Client: The target is an ABM domain-containing protein from Bacillota.

Target sequence: MVTIAVRYRLKPGKREELLKFVMDNVVNTRKEKGNISYDQYPSMENEQDMFVFECWETEDDVNRHNSAPHFLEFAMKRKPMLESYTSTRYESKVIRTHHGMPSWQDQDPNDTTFADLNLDKK

Starting nanobody: EVQLVESGGGLVQTGGSLRLSCTASGSISKFLGMGWYRQVPGTQYELVAGILNTGTTVYEDSVKGRFTISRDNAKNTLYLQMNSLKPEDTGMYYCAGFSRRGDDWSWGQGTQVTVSS

Consultant: All structures and binding effects here are predictions, and none of these binders has been made or measured.

Client: Counting sequentially along each chain, the first mutant is W105L in the nanobody's CDR3, where the tryptophan rests against the target's M76 and K79. What happens?

Consultant: Predicted binding is reduced, and the mutant has no reliable docked position. Leucine probably cannot replace the broad ring that lies against those long side chains.

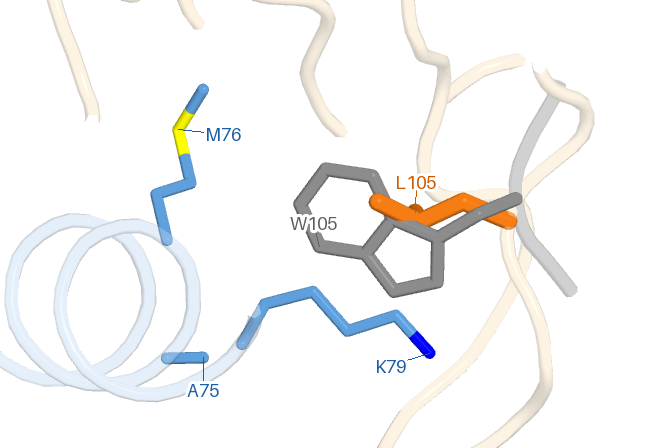
W105L near target A75, M76 and K79, with the old side chain gray, the new one orange and target residues blue. Throughout, dashed lines are the polar contacts of just the one model drawn; the text goes by what most predictions agree on, which may be fewer bonds.

Client: What about G35R in CDR1? The glycine only grazes the target's M76.

Consultant: The modelled interaction gets much weaker, and the placement becomes uncertain. There is probably no room for a long, charged side chain so close to the methionine.

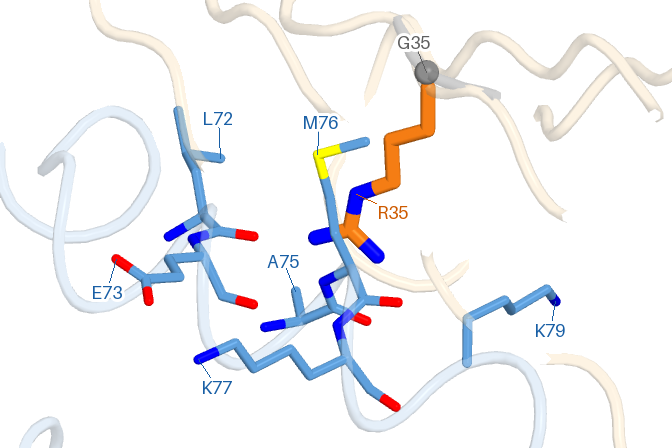
G35R overlaid on the earlier pose, with target L72, M76 and K79.

Client: Take R101F with W105Q, both in CDR3. R101 forms a salt bridge with target E54, hydrogen-bonds to N66 and lies against N66 and F71. W105 covers M76 and K79.

Consultant: Predicted affinity decreases, with no dependable arrangement for the complex. Losing either the arginine's polar bonds or the tryptophan's surface could be responsible.

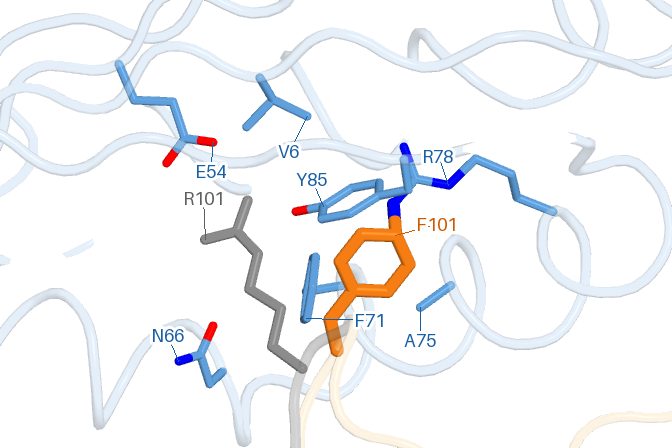
R101F with target E54, N66 and F71.

Client: And T54N in CDR2, where the threonine has no lasting contact with the target?

Consultant: This mutant is predicted to bind more tightly and becomes the baseline. The asparagine just brushes the target's P69, too light a contact to explain the gain.

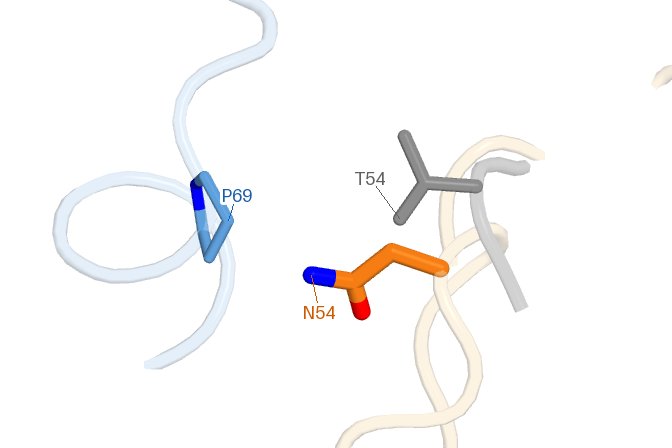
T54N beside target P69.

Client: How do L32T in CDR1 and L52Q in CDR2 fare together? Both leucines touch target L72, and L52 also meets P69.

Consultant: Predicted binding is sharply reduced, and no trustworthy pose emerges. Both swaps put polar groups against a nonpolar patch of helix, a likely cost, though their shares cannot be separated.

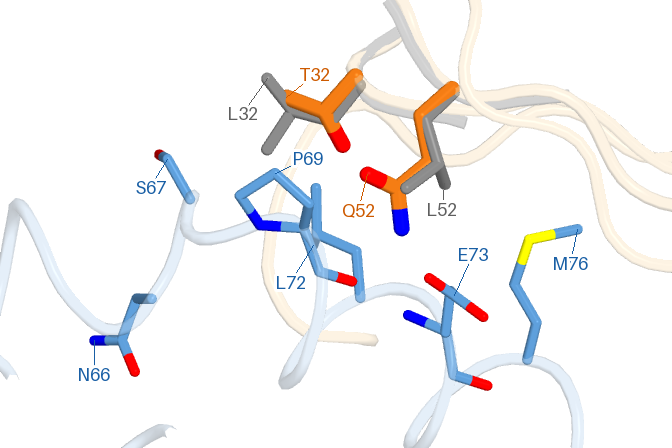
L32T and L52Q overlaid on the earlier pose, with target P69 and L72.

Client: What does W105F do? In this baseline, the tryptophan leans on the target's K79.

Consultant: Predicted affinity decreases steeply, leaving the docking in doubt. Being aromatic is apparently not enough here, and with leucine also falling short, the size and shape of tryptophan's double ring seem to matter.

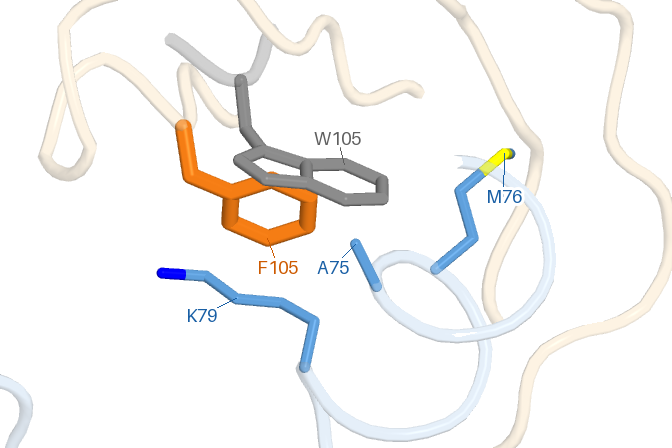
W105F with target A75, M76 and K79.

Client: Consider N54Y with F98S. N54 skims the target's P69, while F98 in CDR3 sits against L72 and M76.

Consultant: The pair is predicted to bind far more weakly, without a credible pose. Serine may leave a hollow beside those nonpolar residues, or tyrosine may crowd the CDR2 edge.

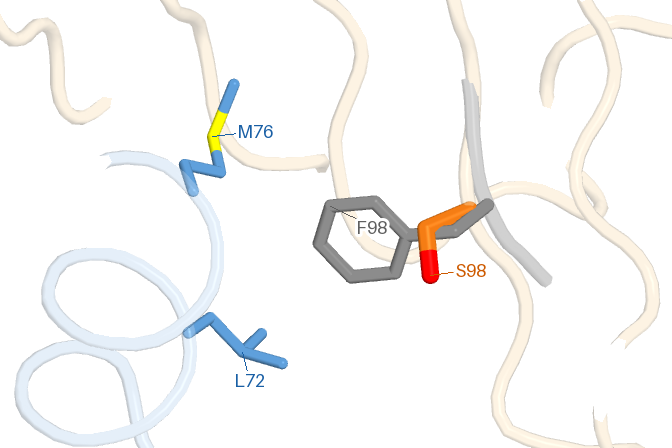
F98S overlaid on the earlier pose, with target L72 and M76.

Client: Next is G33A in CDR1 with G102P in CDR3. Neither glycine touches the target consistently.

Consultant: The modelled interaction gets stronger, so both swaps join the baseline. A33 now meets target M76, and P102 rests on Y85. The binder's Y37 regains its packing on M76 and D103 its salt bridge to K79, while F98 leaves M76. Replacing the glycines plausibly fills small gaps and stiffens the loops, but neither swap can be credited alone.

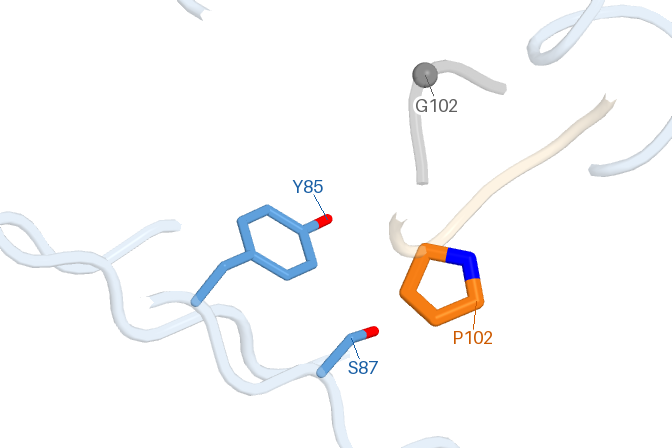
G102P with target Y85 and S87, the old binder superimposed on the new pose.

Client: What about V58Y with R101S? V58 in CDR2 touches target E73, and R101 still engages E54, N66 and F71.

Consultant: Predicted binding is reduced. Y58 reaches the target's K77 instead of E73, S101 makes no persistent contact, and the binder's D103 loses its salt bridge to K79. The shortened side chain at 101 and the bulky ring at 58 are both plausible causes.

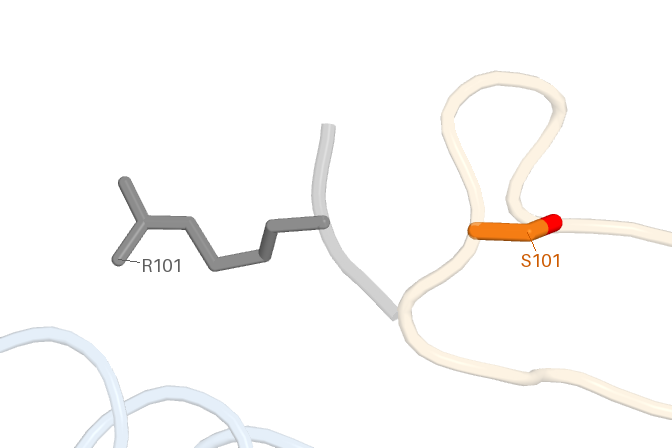
R101S, the old binder superimposed on the new pose, with no target residue close enough to show.

Client: Suppose L32V is paired with V58L. L32 contacts target S67 and L72, and V58 contacts E73.

Consultant: Predicted affinity increases, and this becomes the baseline. V32 keeps L72 but gives up S67, while L58 stays against E73. Both positions remain nonpolar, so a better fit is the likely reason, although the contacts don't reveal which swap supplies it.

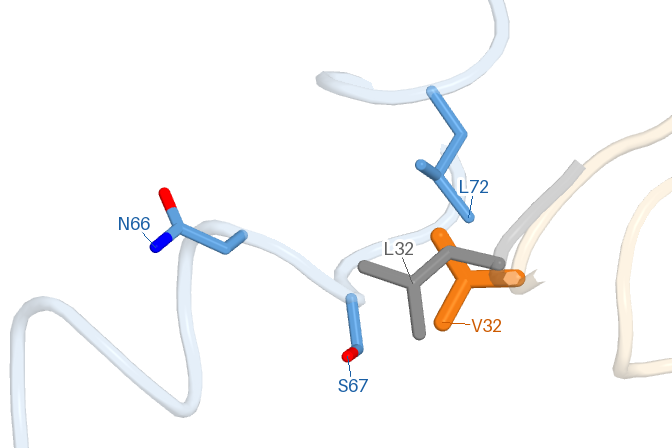
L32V with target N66, S67 and L72.

Client: Then L58T with R101T? L58 lies on target E73. R101 contacts E54, N66 and F71, and is also near the target's positively charged R89.

Consultant: The modelled interaction gets much weaker. T58 adds a hydrogen bond to E73, but T101 has no stable contact. Other packing disappears too: binder A33 on target L72, Y37 on M76, and F98 on F71. The new bond and any relief from charge repulsion apparently cannot offset these losses.

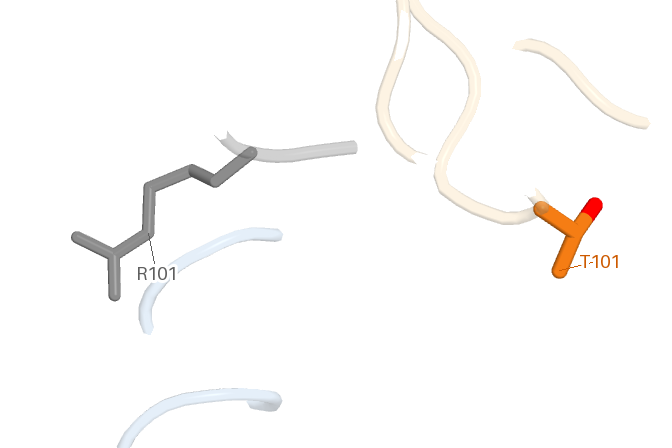
R101T, the old binder superimposed on the new pose, with no target residue near enough to draw.

Client: What happens with F98L alone? The phenylalanine currently presses against the target's F71 and L72.

Consultant: Predicted binding is improved, and L98 is carried forward. It only lightly touches target L72 and A75, while the binder's D103 gains contact with Y85. R101 loses its salt bridge to E54 and its packing on N66 and F71, so those contacts appear dispensable in this setting. The smaller side chain may let CDR3 settle differently.

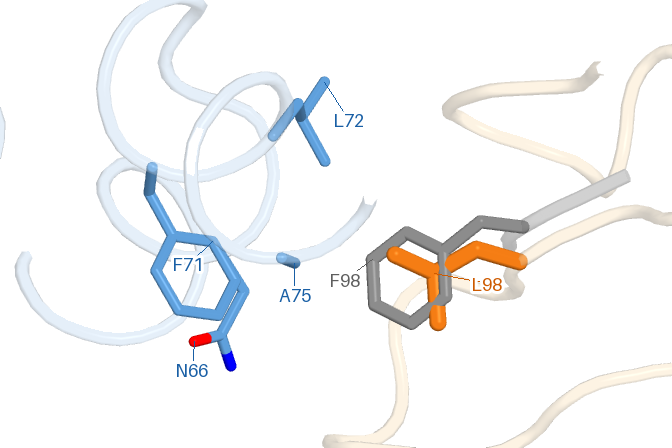
F98L with target F71, L72 and A75.

Client: And L98Y, replacing that light contact with target L72 and A75?

Consultant: Predicted affinity decreases. Y98 lies against target F71 and L72, and the binder's W105 picks up A75, but D103 loses Y85. As with phenylalanine, a ring here may hold CDR3 in a less favorable arrangement, despite touching the target more closely.

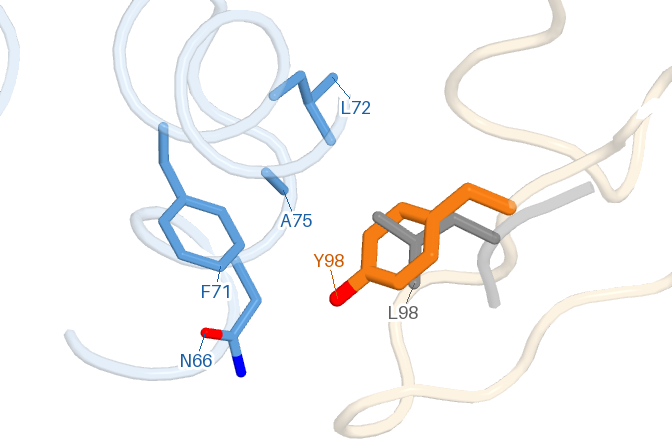
L98Y with target F71, L72 and A75.

Client: How about D103F in CDR3? The aspartate forms a salt bridge with target K79 and touches Y85.

Consultant: That mutant is predicted to bind much more weakly. F103 sits against target N66 and F71 instead, and the binder's A33 loses L72. The new nonpolar contact seems a poor trade for a charge pair that probably anchors the loop.

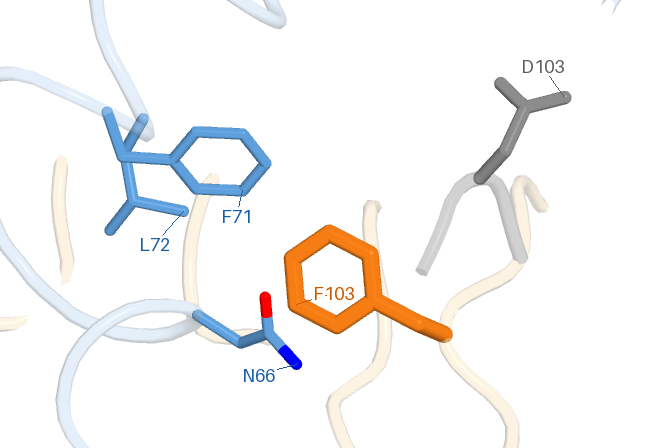
D103F with target N66, F71 and L72, the old binder superimposed on the new pose.

Client: What does L58F do? In the present baseline, the leucine touches both E73 and M76 on the target.

Consultant: The modelled interaction gets weaker. F58 has the same partners, so the contacts offer no clear explanation. A flat, rigid ring may simply fit this spot less well than leucine.

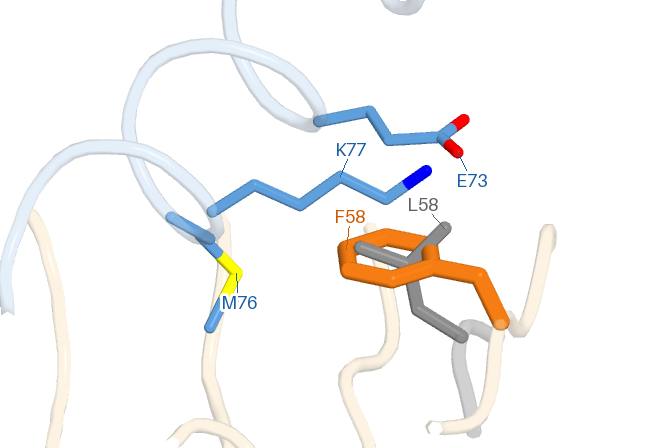
L58F with target E73, M76 and K77.

Client: Take L58W with W105Y. L58 meets target E73 and M76, and W105 meets M76 and K79.

Consultant: Predicted affinity decreases greatly. W58 touches target E73 and K77, while Y105 keeps K79 and hydrogen-bonds to the backbone of A75. Neither retains M76. The binder's Y37 also stops packing on M76, and Y45 loses a hydrogen bond to the K79 backbone. Uncovering the methionine is a likely cost, and either swap could contribute.

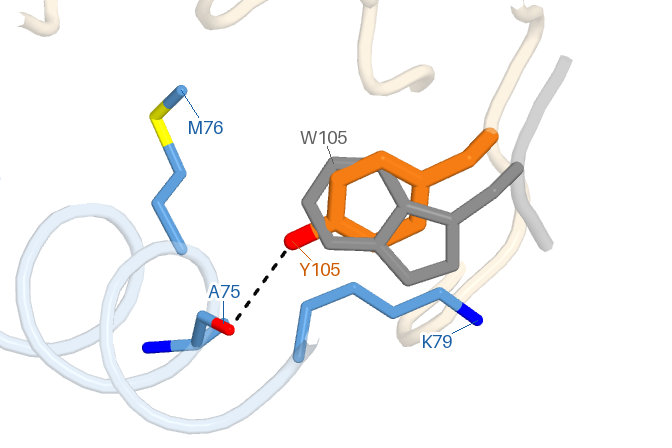
W105Y with target A75, M76 and K79.

Client: And A33G with L58Y? A33 sits against target L72 and M76, and L58 against E73 and M76.

Consultant: Predicted binding is greatly reduced. G33 hardly reaches M76, and Y58 shifts to K77. The binder's W105 gains target A75, but Y45 again loses its bond to the K79 backbone. Both swaps withdraw nonpolar contact from M76, which probably loosens the middle of the interface.

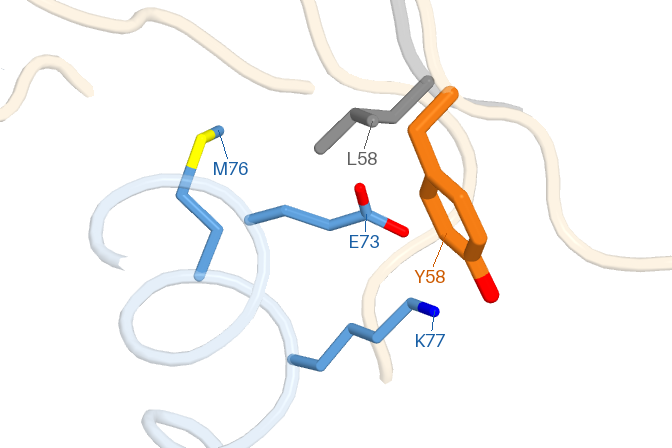
L58Y with target E73, M76 and K77.

Client: Which design comes out best overall?

Consultant: The baseline carrying L32V, G33A, T54N, V58L, F98L and G102P. It is predicted to bind far more tightly than the starting nanobody, and its modelled interface is a confident one.

Final sequence: EVQLVESGGGLVQTGGSLRLSCTASGSISKFVAMGWYRQVPGTQYELVAGILNNGTTLYEDSVKGRFTISRDNAKNTLYLQMNSLKPEDTGMYYCAGLSRRPDDWSWGQGTQVTVSS

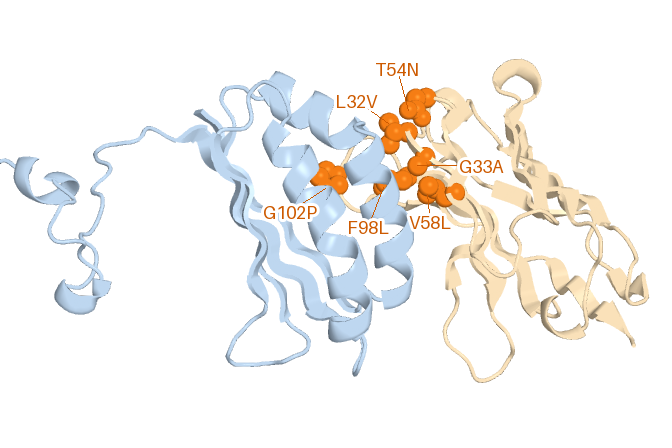
The final complex, with the target pale blue, the binder pale orange and the side chains that differ from the start as orange spheres.

Client: So what does this target want from a binder?

Consultant: The predictions favor close, mostly nonpolar coverage of the target's helical surface from P69 to P80, centered on L72, M76 and K79. The binder's V32, A33 and L52 cover L72, while A33, Y37, L47, L58 and W105 surround M76. Target K79 takes a salt bridge from D103 and packing from W105 and W107. At the edge, P102 and D103 meet target Y85.

The framework contributes as well. Y37 and Y45 hydrogen-bond to the target backbone at M76 and K79, and Q44 bonds to K14, although none of those binder positions was varied.

Among single swaps, the predictions prefer tryptophan at 105, aspartate at 103, glycine over arginine at 35, asparagine over threonine at 54, and leucine over aromatic rings at 58 and 98. Support for valine at 32, alanine at 33, leucine at 52 and proline at 102 comes only from paired swaps. R101 remains an open question: every mutant replacing it lowers predicted binding, but each carries another swap, and the arginine is not among the final design's main contacts.

The predictions argue against smaller side chains at 105, bulk at 35, rings at 58 or 98, losing the charge pair with target K79 and, more tentatively, polar groups at 32 and 52. They favor keeping M76 snugly covered over adding a hydrogen bond or a larger side chain at its expense.